# Designing a minibinder against a DUF6074 family protein

The surface covered here belongs to a DUF6074 family protein from Rhizobium. It combines a stretch rich in arginine and lysine with greasy side chains close by, so a binder has to satisfy both charge and oil. The binder is a 77-residue minibinder of three helices. Structures and outcomes alike are computed: a prediction model's view of the interface, not a laboratory assay, decides how each mutant fares.

Target sequence: MSTGKHTTIPHLSWPAPECRIIAFPMVKRVRKIRETAVKWLEKPTERSADHYERQVTEAMETGLKKLGLPDSEVGEQIAAFWSAVDREARRLMDAQQWQG

Starting binder sequence: SPGLTDEEKLALLMERMEAQRKYALDVLDDNDVSEERKEEFKKDFEAMEEFVRENVALVDPEELTQNFFSLLAEFLQ

In the starting model, binder helix 1 does most of the work. Its Y23 packs on target P25, M26 and L67, its D30 forms salt bridges with target R29 and R31, and its R16 and Q20 sit near target L67. Helix 3 adds F69, against target I22, P25, L67 and L69. F51 on helix 2 and L64 and N67 on helix 3 lean on target W14. Each mutant below is built on the running best, which at first is this design.

## 1. D26->Q/D30->S/F69->I/S70->N

The D26->Q/D30->S/F69->I/S70->N mutant is predicted to bind the target less tightly than the running best, by a plain margin, so the starting design stays. D30, on helix 1, holds target R29 and R31 through salt bridges, while F69, on helix 3, fills a greasy pocket. D26 and S70 make only slight contact. The mutant's pose is too uncertain to read new contacts from. Serine has no charge to offer the arginines, which probably hurts, though four changes share the result.

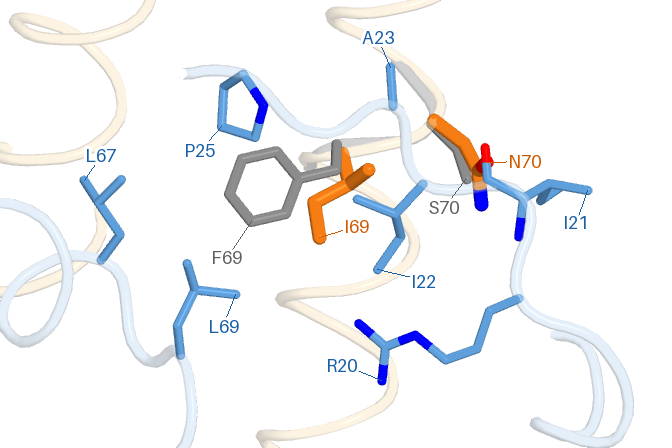
Close-up of F69->I and S70->N laid onto the earlier pose, with old side chains gray, new ones orange and target residues, including I22, P25 and L67, blue. Dashes in these pictures mark polar contacts in a single prediction; a bond that most other predictions lack is treated as absent in the text.

## 2. D30->I/F51->G

Of the running best and the D30->I/F51->G mutant, the better predicted binder is the running best, by a wide margin, and it is kept. The first change again removes the salt bridges from D30 to target R29 and R31. The second strips the ring of F51, on helix 2, from target W14. No reliable pose shows what replaces them. Isoleucine is greasy and uncharged, a likely poor partner for two arginines, but the glycine may cost just as much.

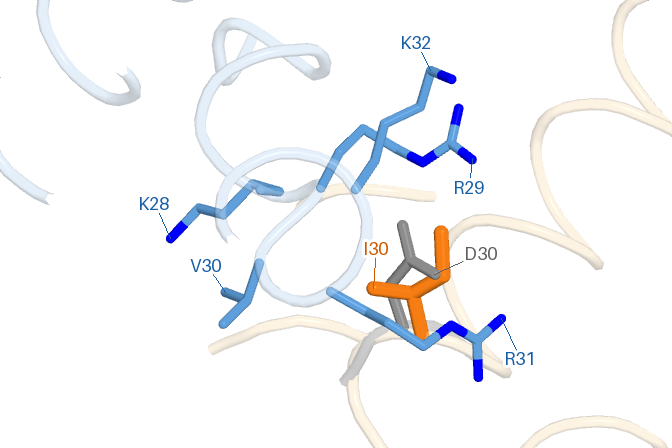
Close-up of D30->I laid onto the earlier pose, with target K28, R29, V30, R31 and K32.

## 3. R16->W/V27->L

Relative to the running best, R16->W/V27->L is predicted to weaken the association with the target, and strongly. The running best is unchanged. Both positions are on helix 1: R16 packs on target L67 and G68, and V27 on target R29. The mutant's own contacts cannot be read with confidence. Both replacements are larger than a snug site may allow, with tryptophan the greater departure, but the pair is not separated.

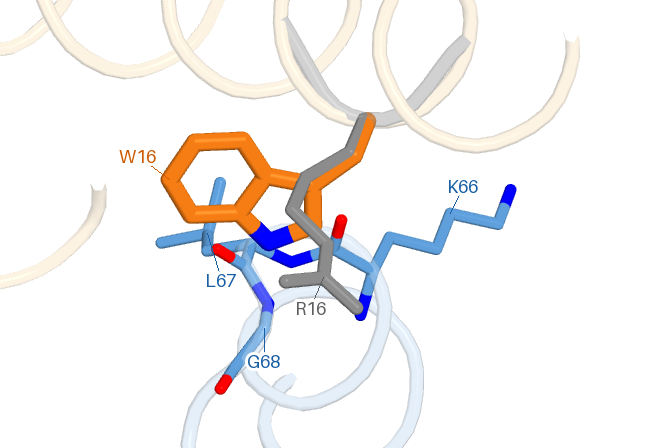
Close-up of R16->W laid onto the earlier pose, with target K66, L67 and G68.

## 4. D30->W/N67->I

According to the prediction, the D30->W/N67->I mutant binds the target much worse than the running best, which remains the starting design. D30 is the helix 1 residue bridged to target R29 and R31; N67, on helix 3, rests against target W14. The model settles on no dependable arrangement for the mutant. Tryptophan, like the serine and isoleucine tried before it, lacks the negative charge the arginines appear to favor. What N67->I adds to the loss is unknown.

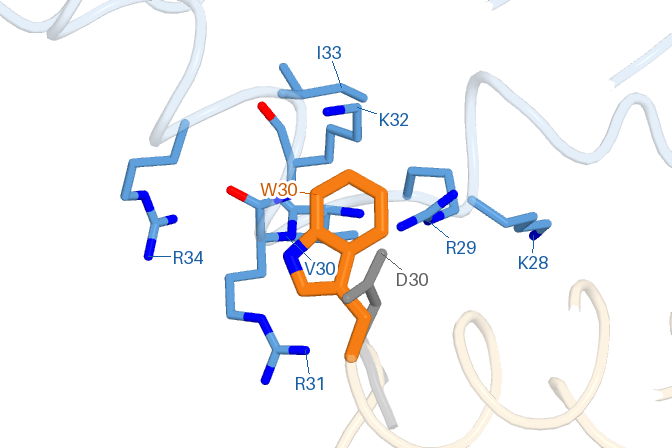
Close-up of D30->W laid onto the earlier pose, with target residues from K28 to R34, including R29 and R31.

## 5. Q20->L/F69->W

The Q20->L/F69->W mutant should, by prediction, bind the target far less tightly than the running best, so nothing is carried forward. On helix 1, the Q20 side chain hydrogen-bonds to the backbone of target L67 and packs on that residue. On helix 3, F69 packs on target I22, P25, L67 and L69. The new contacts are not resolved. Leucine cannot make the hydrogen bond, a probable cost, while the bulkier tryptophan may add its own.

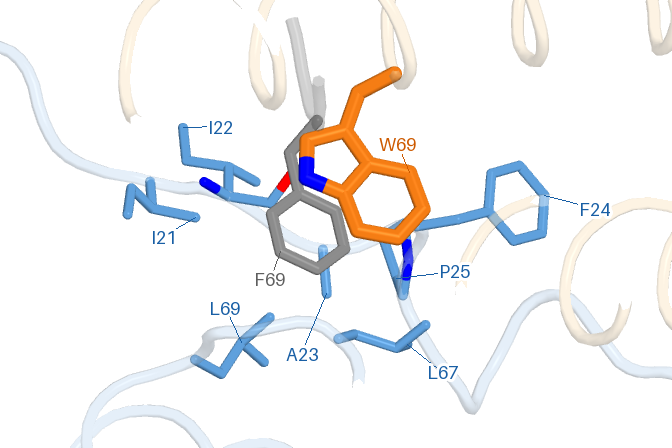
Close-up of F69->W, with target I22, P25, L67, L69 and their neighbors.

## 6. A19->V/F51->W/L64->I/A73->Q

Of the running best and the A19->V/F51->W/L64->I/A73->Q mutant, the running best is predicted to be the better binder by far, and it stays. Here A19 packs on target K66 from helix 1, F51 and L64 pack on target W14 from helices 2 and 3, and A73, on helix 3, has no steady target contact. The mutant yields no trustworthy pose. Three of the four changes enlarge a side chain, so crowding is possible, but the contacts do not show which one matters.

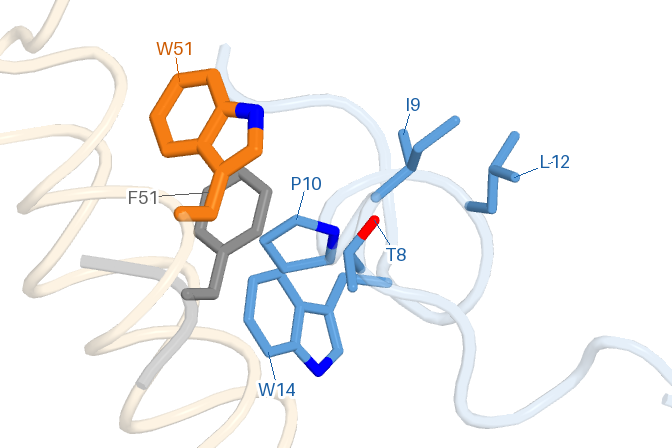
Close-up of F51->W, with target T8, I9, P10, L12 and W14.

## 7. R16->Y/Q20->D/Y23->F/L76->Q

Relative to the running best, R16->Y/Q20->D/Y23->F/L76->Q is predicted to weaken the association with the target severely. The design is not updated. Three changes are on helix 1, where R16 and Q20 meet target L67 and Y23 packs on target P25, M26 and L67 while hydrogen-bonding to the backbone of P25. L76, on helix 3, packs on target K28. The mutant's interface is left undefined. Aspartate is shorter than glutamine and may not reach the L67 backbone as Q20 does, but no single change can be blamed.

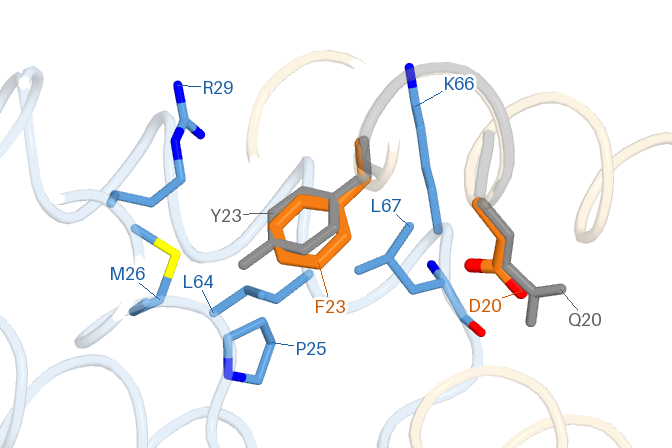
Close-up of Y23->F and Q20->D laid onto the earlier pose, with target P25, M26, R29, L64, K66 and L67.

## 8. F51->L/A73->R

According to the prediction, the F51->L/A73->R mutant binds the target no differently from the running best, and the starting design is retained. On helix 2, F51 packs on target W14, whereas L51 packs on target H11. On helix 3, A73 has no steady contact, whereas R73 packs on target I22 and its side chain hydrogen-bonds to the backbone of A23. Binder F69 also gains target F24, but Y23 loses both its packing and its hydrogen bond at P25. These gains and losses plausibly cancel.

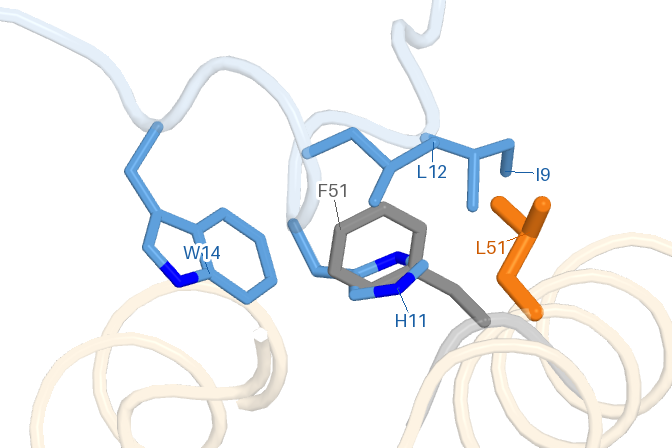
Close-up of F51->L, with target I9, H11, L12 and W14.

## 9. A19->N/Y23->K/A47->G/E63->M

The A19->N/Y23->K/A47->G/E63->M mutant is expected to bind the target far less tightly than the running best, which is left as it is. Y23 is the greasy center of helix 1, over target P25, M26 and L67, and A19 sits nearby on target K66. A47, on helix 2, and E63, on helix 3, make only light contact. No firm pose emerges for the mutant. Lysine brings positive charge to a greasy spot beside target R29, a likely mismatch, though three other changes come with it.

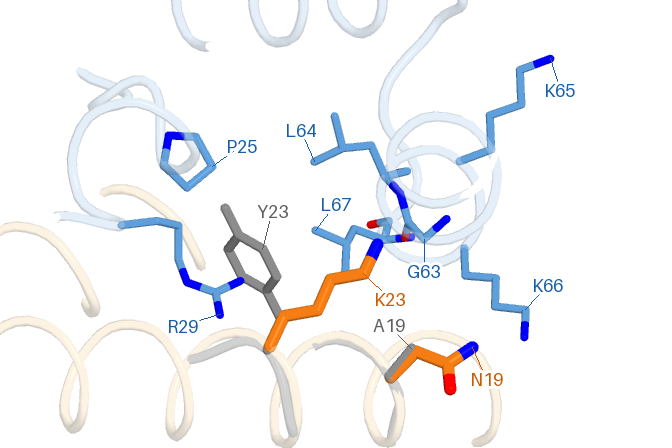
Close-up of Y23->K and A19->N laid onto the earlier pose, with target P25, R29, K66, L67 and nearby residues.

## 10. N31->A/E63->R

Of the running best and the N31->A/E63->R mutant, the better predicted binder is the running best, by a plain margin, so it continues. At the end of helix 1, the N31 side chain hydrogen-bonds to the backbone of target K28. E63, on helix 3, only grazes target W14, P15 and A16. The mutant's contacts are too uncertain to describe. Alanine has no polar group with which to replace the N31 bond, a probable loss, but the charge reversal at E63 is not tested apart from it.

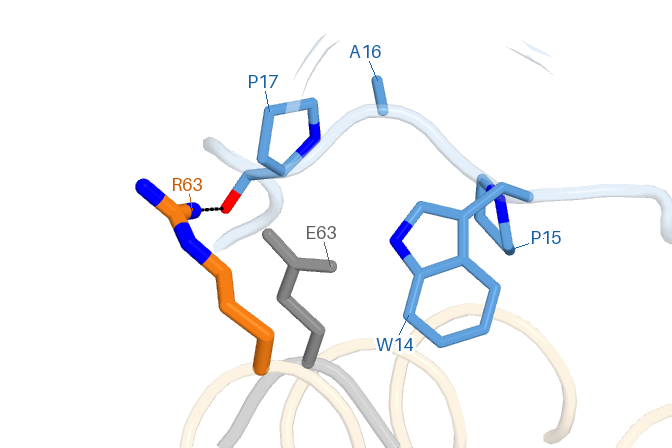
Close-up of E63->R, with target W14, P15, A16 and P17.

## 11. Y23->L/D26->E

Relative to the running best, Y23->L/D26->E is predicted to strengthen the association with the target, plainly. The mutant becomes the running best, carrying L23 and E26. Both are on helix 1. Y23 gives up its hydrogen bond to the backbone of target P25, but L23 still packs on P25, M26 and L67 and adds R29. D26 only brushes target R29, while E26 forms a salt bridge with it. The pose shifts: binder D29 now bridges to target R31, and D30 trades its bridge to R29 for hydrogen bonds to the backbone of V30 and R31. The longer, still negative E26 probably helps, though the two changes arrive together.

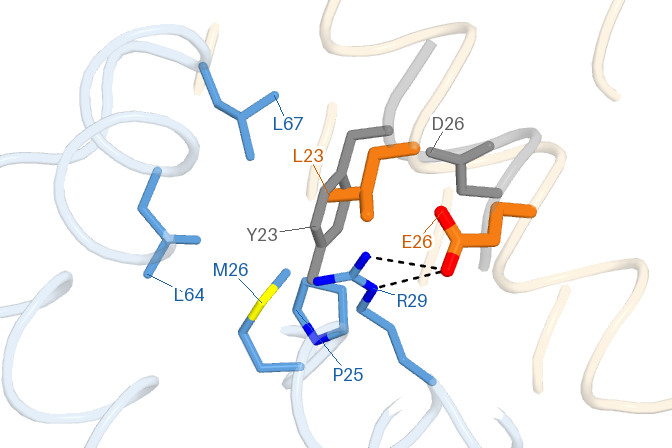
Close-up of Y23->L and D26->E, with target P25, M26, R29, L64 and L67.

## 12. R16->K/F69->L

According to the prediction, the R16->K/F69->L mutant binds the target much worse than the running best, so L23 and E26 stay without additions. R16, on helix 1, packs on target L67 and G68. F69, on helix 3, now packs on target A23, P25 and L69. The mutant's pose is not dependable. Lysine keeps the positive charge of arginine but has a slimmer tip, so charge alone may not satisfy this spot. The effect of F69->L cannot be told apart.

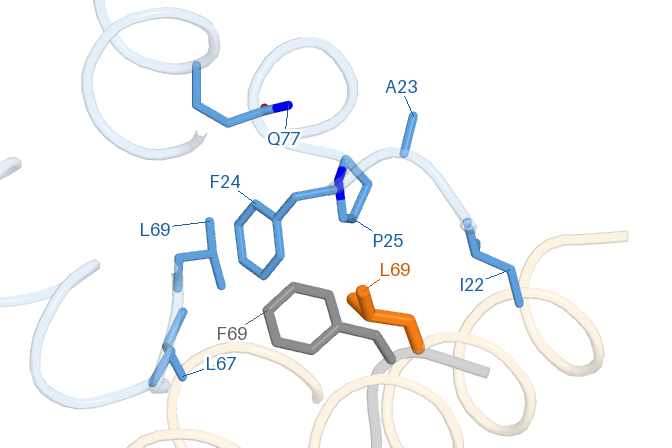
Close-up of F69->L, with target I22, A23, F24, P25, L67, L69 and Q77.

## 13. R16->K/Q66->S

The R16->K/Q66->S mutant should, in the model's view, bind the target far less tightly than the running best, which does not change. R16 again loses its place on target L67 and G68 to lysine. Q66, on helix 3, hydrogen-bonds to target R20. What the new side chains touch is unclear. Serine is much shorter than glutamine and may fall short of R20. Lysine at position 16 again accompanies a large predicted loss, but again with a partner.

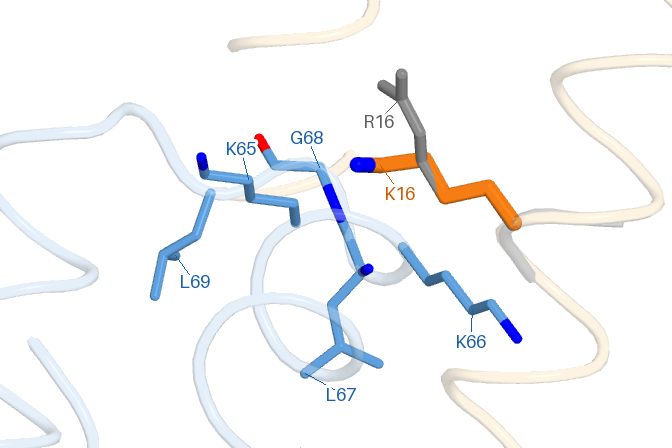
Close-up of R16->K laid onto the earlier pose, with target K65, K66, L67, G68 and L69.

## 14. R16->I/F51->Y

Of the running best and the R16->I/F51->Y mutant, the running best is the much better binder by prediction, and it is kept. R16 is the helix 1 residue on target L67 and G68. F51, on helix 2, has no steady target contact in the current pose. The mutant gives no interface that can be relied on. Isoleucine is shorter than arginine and uncharged, so it probably covers the R16 site poorly; the existing contacts do not explain any effect of Y51.

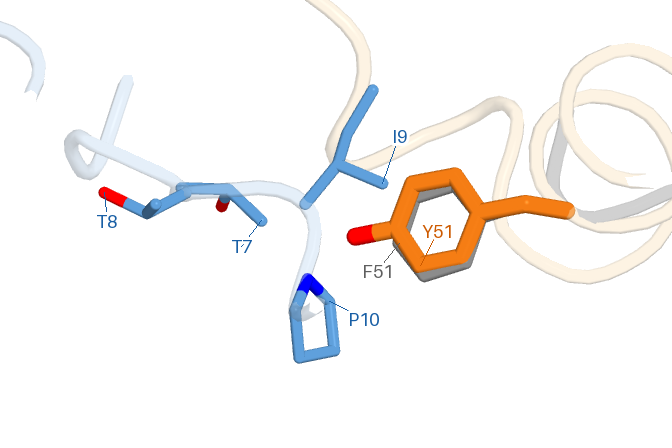
Close-up of F51->Y laid onto the earlier pose, with target T7, T8, I9 and P10.

## 15. R21->K/L23->F/E50->K/F69->L

Relative to the running best, R21->K/L23->F/E50->K/F69->L is predicted to strengthen the association with the target, by a plain margin. All four changes are carried forward. On helix 1, L23 packs on target P25, M26, R29 and L67; F23 keeps all but R29 and adds target L64. On helix 3, binder L69 keeps only target L69 of the earlier contacts. K21, on helix 1, and K50, on helix 2, touch nothing steadily, as before. V27 and D30 now pack on target R29, while D30 loses its hydrogen bonds to the backbone. The broad, greasy ring of F23 likely suits its pocket, but the gain belongs to the group.

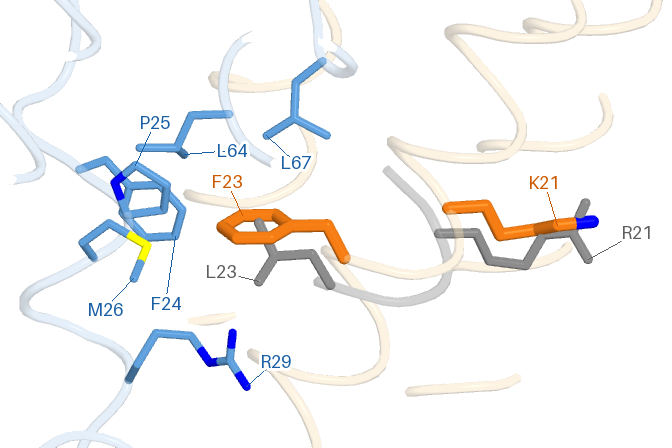
Close-up of L23->F and R21->K, with target F24, P25, M26, R29, L64 and L67.

## 16. L25->F/L64->Q

According to the prediction, the L25->F/L64->Q mutant binds the target better than the running best, plainly so, and both changes are carried forward. Neither L25, on helix 1, nor L64, on helix 3, has a steady target contact, and neither do their replacements. The pose shifts instead: binder L69 and A73 now pack on target F24, while F23 leaves target L64, M48 leaves L12 and N67 leaves W14. Tighter greasy packing around F24 may account for the gain, but the contacts do not show how either change brings it about.

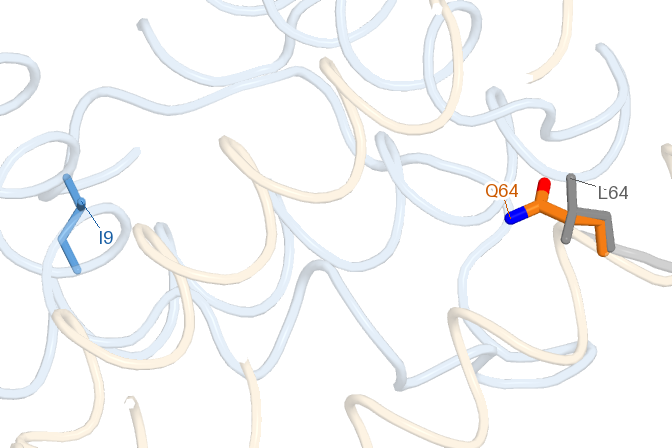
Close-up of L64->Q, with target I9.

## 17. V27->D/D29->E

The V27->D/D29->E mutant is predicted to bind the target far less tightly than the running best, which therefore stands. On helix 1, V27 packs on target R29; D27 does too, and adds a salt bridge. The backbone of D29 hydrogen-bonds to target R31, which E29 hardly meets. In the shifted pose, D30 loses its salt bridge with R29, and binder L69 and L72 come away from target F24. The new charge at position 27 may simply compete with D30 for the same arginine, while greasy packing is lost.

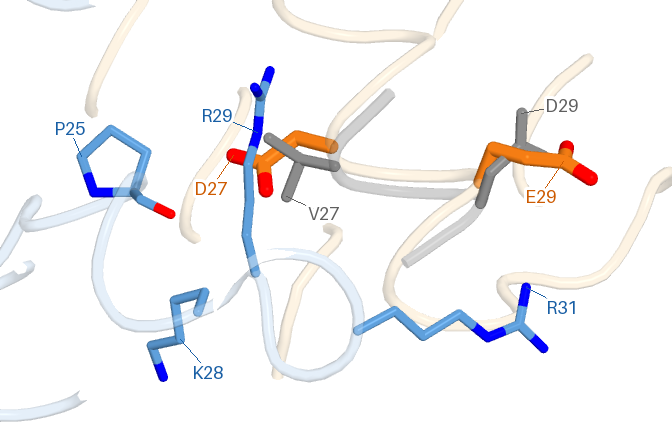
Close-up of V27->D and D29->E, with target P25, K28, R29 and R31.

## What this target wants from a binder

The best design overall is the mutant from trial 16, predicted to be far better than the start. It differs by R21->K, Y23->F, L25->F, D26->E, E50->K, L64->Q and F69->L.

Final binder sequence: SPGLTDEEKLALLMERMEAQKKFAFEVLDDNDVSEERKEEFKKDFEAMEKFVRENVALVDPEEQTQNFLSLLAEFLQ

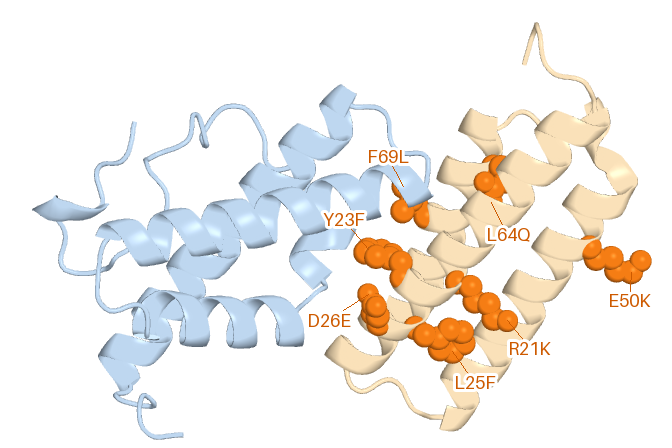
The whole final complex, with the target pale blue, the binder pale orange and the side chains that differ from the start shown as orange spheres.

The predictions favor a helix 1 that pairs acid with grease. Position 30 wants a negative charge facing target R29: serine, isoleucine and tryptophan all come with losses. Glutamate at 26 adds a second salt bridge to R29. Position 23 wants a greasy side chain over target P25, M26 and L67; leucine and then phenylalanine appear in improved designs, while lysine appears in a poor one. At 27, small and greasy valine is the safer choice, since leucine and aspartate both accompany large losses.

Arginine at 16 is best left alone, as every replacement tried, even lysine, comes with a large loss, though never by itself. Glutamine at 20 and asparagine at 31 are worth keeping for their hydrogen bonds to the target backbone. On helix 3, a greasy face made of L69, L72, A73 and L76 should meet target F24. Leucine at 69 fails in one combination and succeeds in another, so its value depends on its surroundings. Above all, avoid stripping acid from the arginine side or placing positive charge in the greasy center.